# Side-chain replacements in a minibinder against TorD

The target is the chaperone protein TorD from Aeromonas salmonicida.

Target sequence: MQEFLATSERRAELYWWFATLFSAELSDKQIAEYDSYDVRSFLKSLSTLDPMRPAVTELNEAIARLLVRDERATALAADFKGLFLADTAVQPYESAHLDASSLGRMQQRLVRLAIDVSAKYPQPVDHLGVELDLMGNLIIRAAEAPSADQREQWLGEQEAVLHGHLLAWFPHFEVACRAADPFGFYGASARLLGVFLTMDANYLSLVKPASSAD

Starting binder: SSSGKPLYLMNAEEPLAEMAETKAAIAEVIANSKGPGDAEANEEARQLKIHLYRAIYNYIFADVDRKKR

Predicted complex (target, then binder):
């Protein structure tokens, strides 16, 4: 197994984790998983990386409060509804933070790529969760590509989605989410996602062929 | 370098050492570079930076993967 495949699986896993966080409310069982050995070890490792440490520290503090919160699943679900489902400035859709053409551009991209997200995501296709899940899909397509030319094509699609969609609007969403989140779990999660998107953008810029801009 | 061992087989301490060694190697390539137009140094630095990010991604999950064994 090549290191590119192993790294791609880790990248996709991170995108899918964040997609899950922002796509639906967390059950009590899912909240309890933040006290599991696996999640604590993952967050501990992130906290030792200098770029990640401030965001992970904030998230760990919010998790500690969440785990002991009265009626935590009901309370966190109310946070989710107030932040993302109510009529608020913090709407987790690209078109809410950029412009009305964003939805159409994502629709056209998914049609061109022959990707159907409707079974998995009831939200419009410019939803944060959909765009994050799409990155995971494109990462795996590159890792499984049968040729270097197809791998380059899928890496190009990743850059187009990451820069042309996610990073075009996510920084504005992150600021708004952090300002609006009274409890701080989703705000801290958004902060961490922002650092991760920057890290992954740097990685993508390096794995392109050196001559691709000729 | 802990060289020879694939990153995805390292335990948590091995990727940290690999990250530190790779950062040092990047710094050396940059220090010995003829400047921004040195294509050979630029390509070597690019490959080392890719390795560093791969080590970071594997480090994040190393403890989780070890427990699954």
């Amino acid at each position: 197994m090549q290191e590119f495949l192993a790294t791609s699986e880790r990248r996709a896993e991170l995108y899918w984790w964040f997609a899950t966080l922002f796509s639906a409310e967390l059950s009590d069982k899912q909240i309890a998983e933040y006290d599991s050995y696996d999640v604590r070890s993952f967050l501990k490792s992130l906290s030792t990386l200098d770029p990640m440490r401030p965001a992970v520290t904030e998230l760990n503090e919010a998790i500690a409060r969440l785990l002991v919160r009265d009626e935590r699943a009901t309370a966190l679900a109310a946070d989710f509804k107030g932040l993302f489902l109510a009529d608020t400035a913090v709407q987790p859709y690209e078109s809410a933070h950029l412009d009305a053409s964003s939805l159409g551009r994502m629709q056209q991209r998914l049609v061109r790529l022959a990707i159907d997200v409707s079974a998995k995501y009831p939200q419009p296709v410019d939803h944060l969760g959909v765009e994050l899940d799409l990155m995971g899909n494109l990462i795996i397509r590159a890792a499984e590509a049968p040729s270097a030319d197809q791998r380059e094509q899928w890496l190009g699609e990743q850059e187009a989605v990451l820069h042309g969609h996610l990073l075009a609007w996510f920084p504005h969403f992150e600021v708004a989410c952090r300002a609006a989140d009274p409890f701080g779990f989703y705000g801290a999660s958004a902060r961490l996602l922002g650092v991760f998107l920057t890290m992954d953008a740097n990685y993508l810029s390096l794995v392109k062929p050196a001559s691709s801009a000729d | 370098s802990s060289s020879g061992k694939p990153l995805y087989l390292m335990n948590a301490e091995e990727p940290l050492a690999e990250m530190a060694e790779t950062k040092a190697a990047i710094a050396e390539v940059i220090a010995n570079s003829k400047g921004p137009g040195d294509a050979e140094a630029n390509e070597e630095a690019r490959q080392l930076k890719i390795h560093l990010y791969r080590a970071i991604y594997n480090y994040i999950f190393a403890d989780v993967d070890r427990k699954k064994r």

Every structure and every effect on binding described here comes from computation rather than experiment.

## 1. Arginine 54 to glutamine, aspartate 63 to asparagine

The predicted effect of these two binder replacements is positive, and the variant succeeds the starting design as the reference. In the binder's second helix, Arg54 lies against the target's Phe4 and Thr7, whereas the shorter, neutral Gln54 meets Glu3 and Thr7. Loop residue 63 loses its charge but still only grazes TorD's Tyr37 and Ser41. Binder Tyr8 gains a hydrogen bond to target Gln2. Neither replacement can be credited alone.

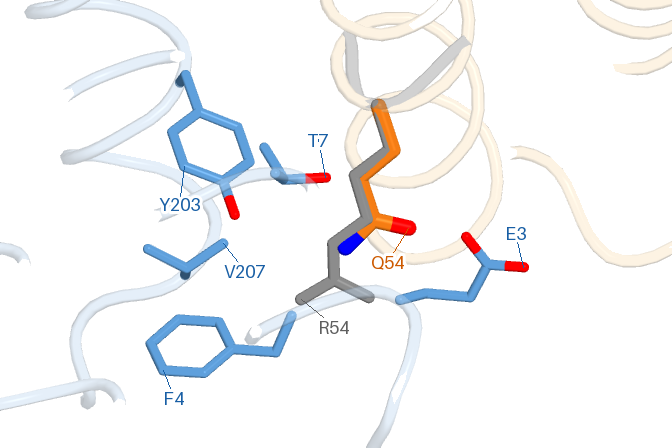
Arginine 54 (gray) to glutamine (orange), with target Glu3, Phe4, Thr7, Tyr203 and Val207 in blue. The close-ups each come from a single predicted structure, whose polar contacts are dashed; the text goes by what most predictions agree on, which may be fewer bonds.

## 2. Glutamine 54 to serine

Serine leaves predicted binding about level, so glutamine stays. Ser54 keeps the contacts with target Glu3 and Thr7 and hydrogen-bonds to both. Binder His51 also bonds to Glu3, while binder Leu7 loses its backbone bond there. New hydrogen bonds may bring little when they replace bonds to water.

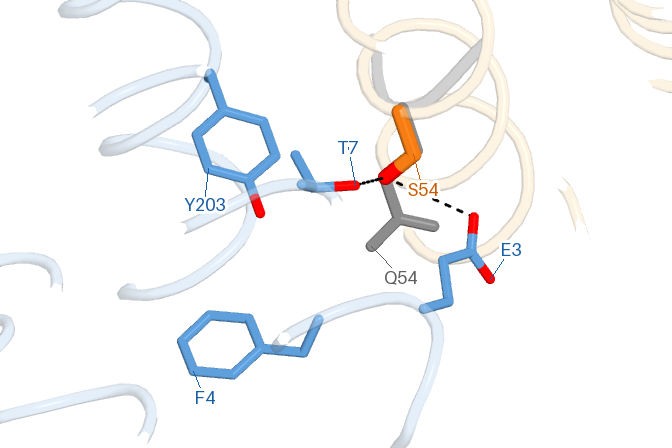
Glutamine 54 to serine, beside target Glu3, Phe4, Thr7 and Tyr203.

## 3. Leucine 7 to isoleucine, asparagine 58 to leucine

This pair is neutral in the model and is not kept. In the binder's N-terminal loop, Ile7 touches target Glu3 without leucine's backbone hydrogen bond. On the second helix, Asn58 hardly reaches target Arg10, while Leu58 rests against both it and Ala6. Binder Tyr8 gives up its own contact with Ala6, so gains and losses may cancel.

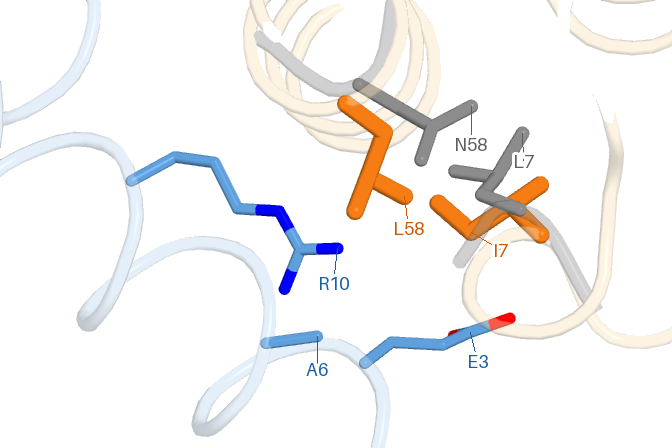
Asparagine 58 to leucine and leucine 7 to isoleucine, with target Glu3, Ala6 and Arg10.

## 4. Leucine 7 to phenylalanine, tyrosine 8 to valine

By the model, this variant is about as likely to bind as the reference, which stands. The two loop residues leave the target's Gln2, Glu3 and Ala6. Phe7 finds aromatic partners in target Trp17 and Phe42, and Val8 brushes Glu13. So different an arrangement with so little effect suggests that the loop has no strongly preferred site.

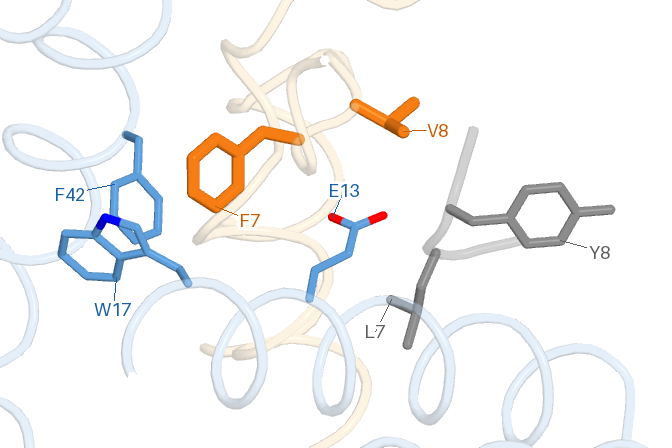
Leucine 7 to phenylalanine and tyrosine 8 to valine near target Glu13, Trp17 and Phe42, with the old binder overlaid on the new pose.

## 5. Tyrosine 53 to tryptophan, tyrosine 59 to threonine

The predicted effect is negative, and the second helix keeps both tyrosines. Tyr53 fits against target Met199, Asn202, Tyr203 and Leu206; tryptophan, though larger, loses Leu206. Tyr59 covers target Ser45, Thr48 and Leu49 and hydrogen-bonds to Thr48, whereas the short Thr59 makes just a backbone hydrogen bond to Ser45. The binder's N-terminal loop also moves. Lost packing against two target leucines is a plausible cause, but the cost cannot be divided between the replacements.

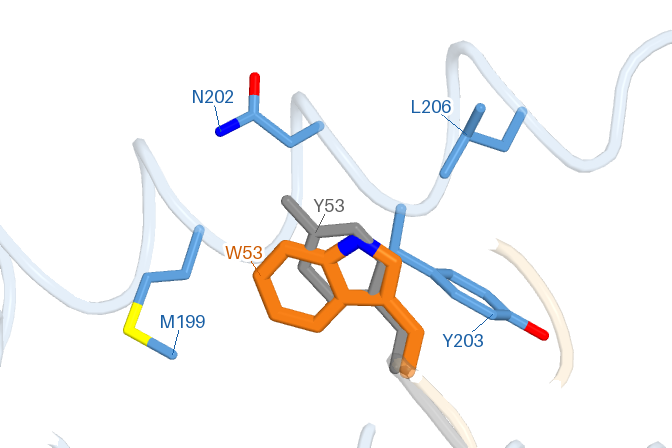
Tyrosine 53 to tryptophan, among target Met199, Asn202, Tyr203 and Leu206.

## 6. Tyrosine 8 to valine, asparagine 58 to leucine

Predicted binding hardly changes, and neither replacement is adopted. Tyr8 touches target Ala6 and hydrogen-bonds to Gln2, while the smaller Val8 only skims Arg10. Leu58 gains a nonpolar contact with target Ala6. Binder Leu7 leaves target Glu3, but binder Ser1 and Lys5 reach target Trp16 and Glu9, perhaps in compensation.

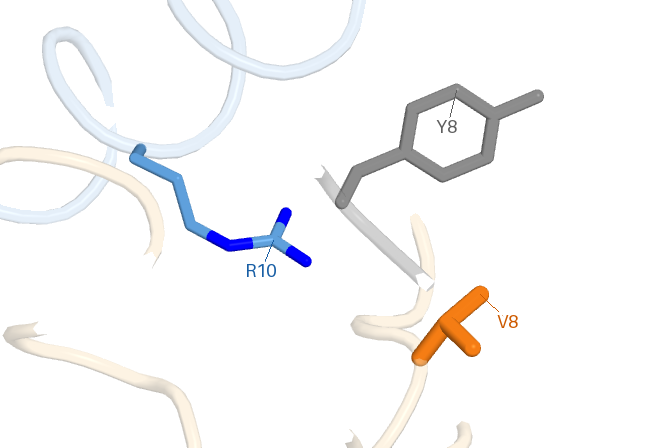
Tyrosine 8 to valine near target Arg10, with the old binder overlaid on the new pose.

## 7. Tyrosine 8 to aspartate

The predicted effect is negligible, so the reference is unchanged. Asp8 trades tyrosine's contacts with target Gln2 and Ala6 for a backbone hydrogen bond to Tyr37, and binder Leu7 follows it there. This single replacement suggests that the ring at position 8 is dispensable.

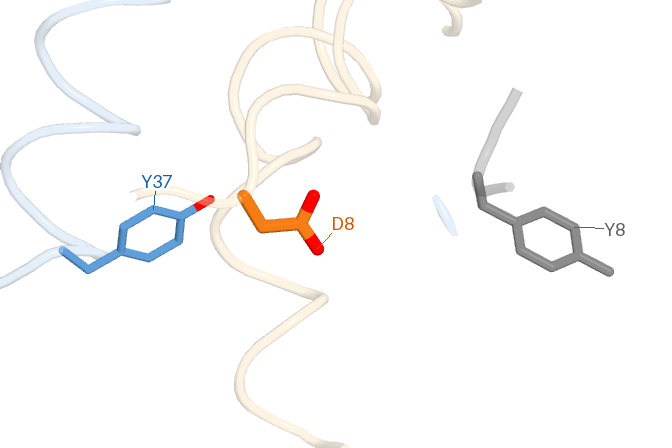
Tyrosine 8 to aspartate beside target Tyr37, with the old binder superimposed on the new pose.

## 8. Asparagine 58 to leucine, aspartate 65 to arginine

This variant is slightly more likely to bind, by the model, and becomes the reference. Leu58 leans on target Arg10, whose methylene groups can suit a nonpolar neighbour. In the binder's C-terminal loop, Arg65 retains the backbone hydrogen bond to target Asp38 and now also lies against that residue. Binder Ile56 picks up target Leu49.

Exchanging a negative charge for a positive one near Asp38 may help. Leu58 appears in two earlier neutral variants, but neither replacement is tested alone.

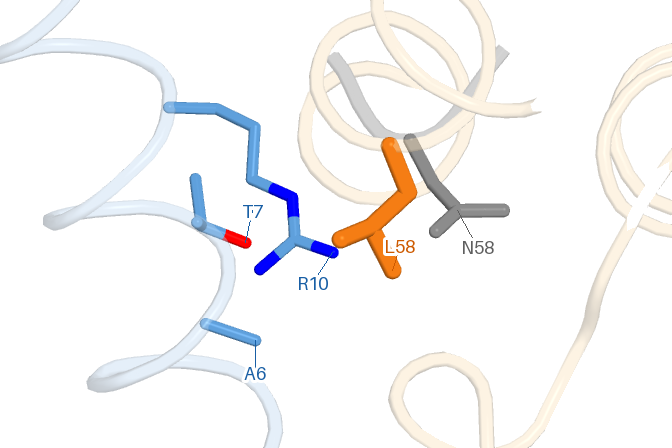
Asparagine 58 to leucine, with target Ala6, Thr7 and Arg10.

## 9. Proline 15 to leucine

Leucine has a positive predicted effect and is carried into the reference. Position 15 lies in the binder's first helix, and neither residue makes a lasting contact with TorD, so contacts do not explain the result. Proline lacks an amide hydrogen and restricts the backbone; leucine may favor a helix that better supports the binding face.

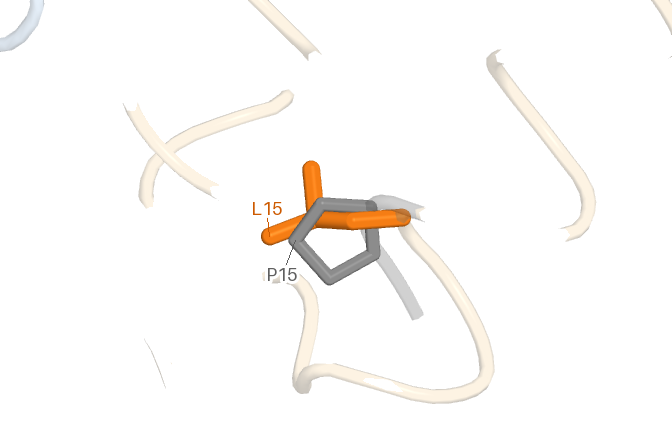
Proline 15 to leucine, with no target residue near enough to draw.

## 10. Glutamine 54 to arginine, valine 64 to tyrosine

The model finds little difference, and the pair is set aside. Arg54 keeps target Thr7 but loses Glu3. In the C-terminal loop, Tyr64 keeps valine's contact with target Asp38 but not with Phe42. A new salt bridge from binder Arg65 to target Glu13 may offset these losses.

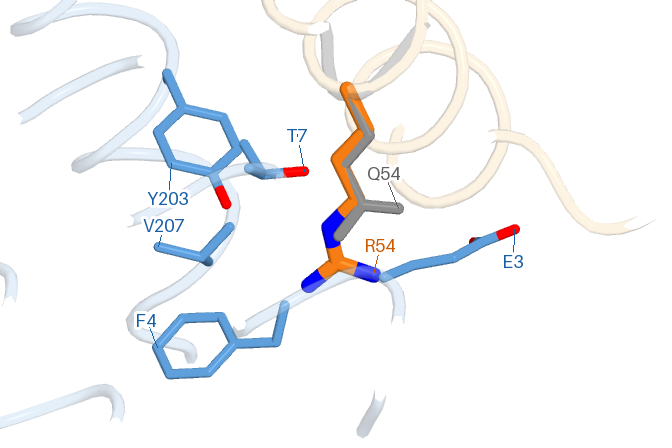
Glutamine 54 to arginine, with target Glu3, Phe4, Thr7, Tyr203 and Val207.

## 11. Alanine 25 to glutamate, glutamine 54 to glutamate

Two added acids leave predicted binding much the same, and neither is retained. Position 25, in the first helix, has no stable target partner before or after. Glu54 touches target Glu3 and Thr7 as glutamine does, despite sharing Glu3's charge. Elsewhere, binder Arg66 forms a salt bridge with target Asp38.

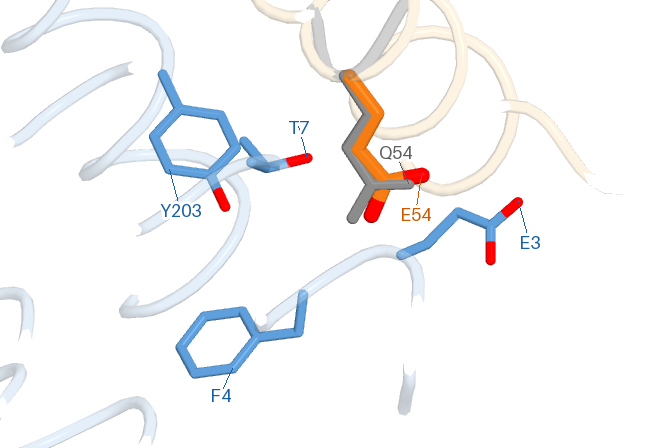
Glutamine 54 to glutamate, beside target Glu3, Phe4, Thr7 and Tyr203.

## 12. Tyrosine 8 to aspartate

On the present reference, this replacement has no appreciable predicted effect, and tyrosine remains. Tyr8 rests on target Gln2 and Glu3, while Asp8 scarcely reaches Met1 and Ala6. Binder Arg66 and Lys68 gain salt bridges to target Asp38 and Glu9, without a net benefit.

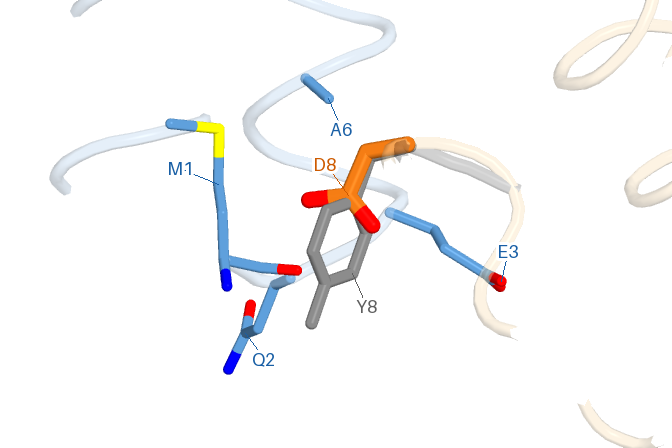
Tyrosine 8 to aspartate, near target Met1, Gln2, Glu3 and Ala6.

## 13. Leucine 7 to asparagine, tyrosine 8 to lysine

Binding is predicted to be about as likely as before, so the reference holds. Asn7 preserves both the packing and the backbone hydrogen bond with target Glu3, which apparently need no hydrophobic side chain. Lys8 keeps target Gln2 but loses Glu3, despite their opposite charges.

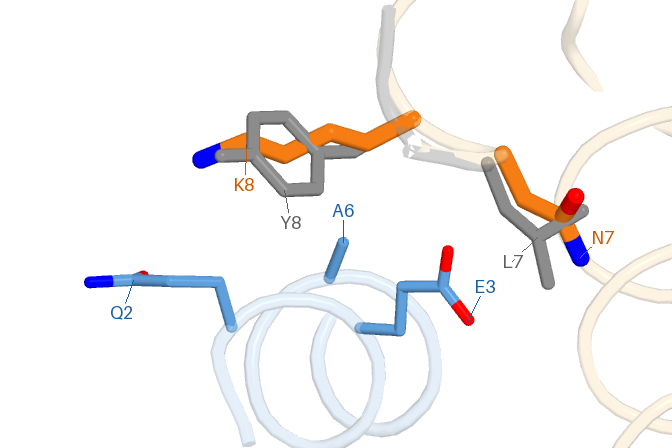
Tyrosine 8 to lysine and leucine 7 to asparagine, with target Gln2, Glu3 and Ala6.

## 14. Tyrosine 8 to glutamate, alanine 25 to glutamate

The predicted effect is neutral, and the variant is not carried forward. Glu8 still touches target Gln2 but puts a like charge near Glu3, while binder Glu25 stays out of the interface. Any repulsion may be softened by water or balanced by a new salt bridge between binder Lys67 and target Glu13.

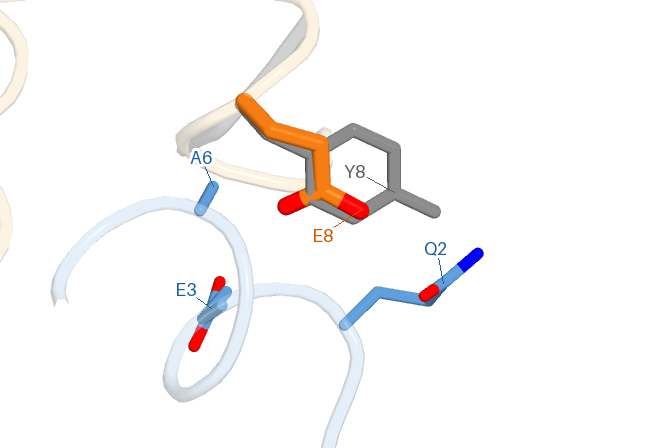
Tyrosine 8 to glutamate, near target Gln2, Glu3 and Ala6.

## 15. Leucine 7 to isoleucine, arginine 65 to proline

These replacements make little predicted difference and are not kept. Ile7 and Pro65 touch target Glu3 and Asp38, respectively, but each loses its predecessor's backbone hydrogen bond. Binder Tyr8 regains a bond to target Gln2. Neither backbone bond seems essential, nor does the positive charge at binder position 65.

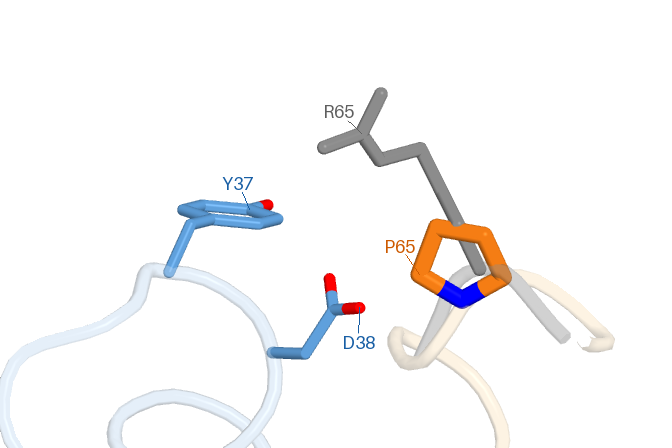
Arginine 65 to proline, beside target Tyr37 and Asp38.

## The resulting design

The best design is variant 9, which by the model is far more likely to bind than the start and has a confidently predicted interface. It combines proline 15 to leucine, arginine 54 to glutamine, asparagine 58 to leucine, aspartate 63 to asparagine and aspartate 65 to arginine.

Final binder: SSSGKPLYLMNAEELLAEMAETKAAIAEVIANSKGPGDAEANEEARQLKIHLYQAIYLYIFANVRRKKR

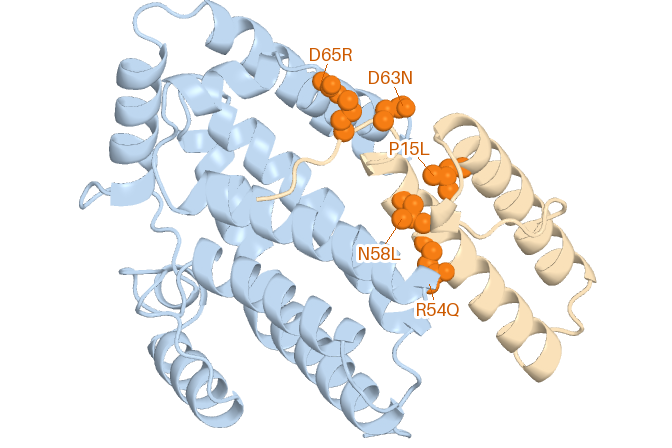
The final complex, with TorD pale blue, the binder pale orange and side chains that differ from the start as orange spheres.

## What the predictions favor

The predictions favor a binder helix that presents aromatic and aliphatic side chains to TorD's helices. Binder Tyr57 sits among target Thr7, Arg11, Leu14, Phe196, Met199 and Tyr203 and hydrogen-bonds to Asp200. Binder Phe61 meets target Arg10, Glu13, Leu14 and Phe42. The binder's Ile50 covers target Leu206 and Val207, and its Ile60 covers target Phe42, Leu46 and Leu49. These four positions are never varied, so their importance is inferred from contacts. Tyrosine is favored at binder positions 53 and 59, where the combination of tryptophan and threonine is best avoided.

Around this core, the model prefers Gln54 with Asn63, although position 54 accepts other polar residues, and slightly prefers Leu58 with Arg65. Away from the interface, it favors leucine over proline at position 15. It offers little reward for the replacements at loop positions 7 and 8, or for variants that add salt bridges from the binder's tail.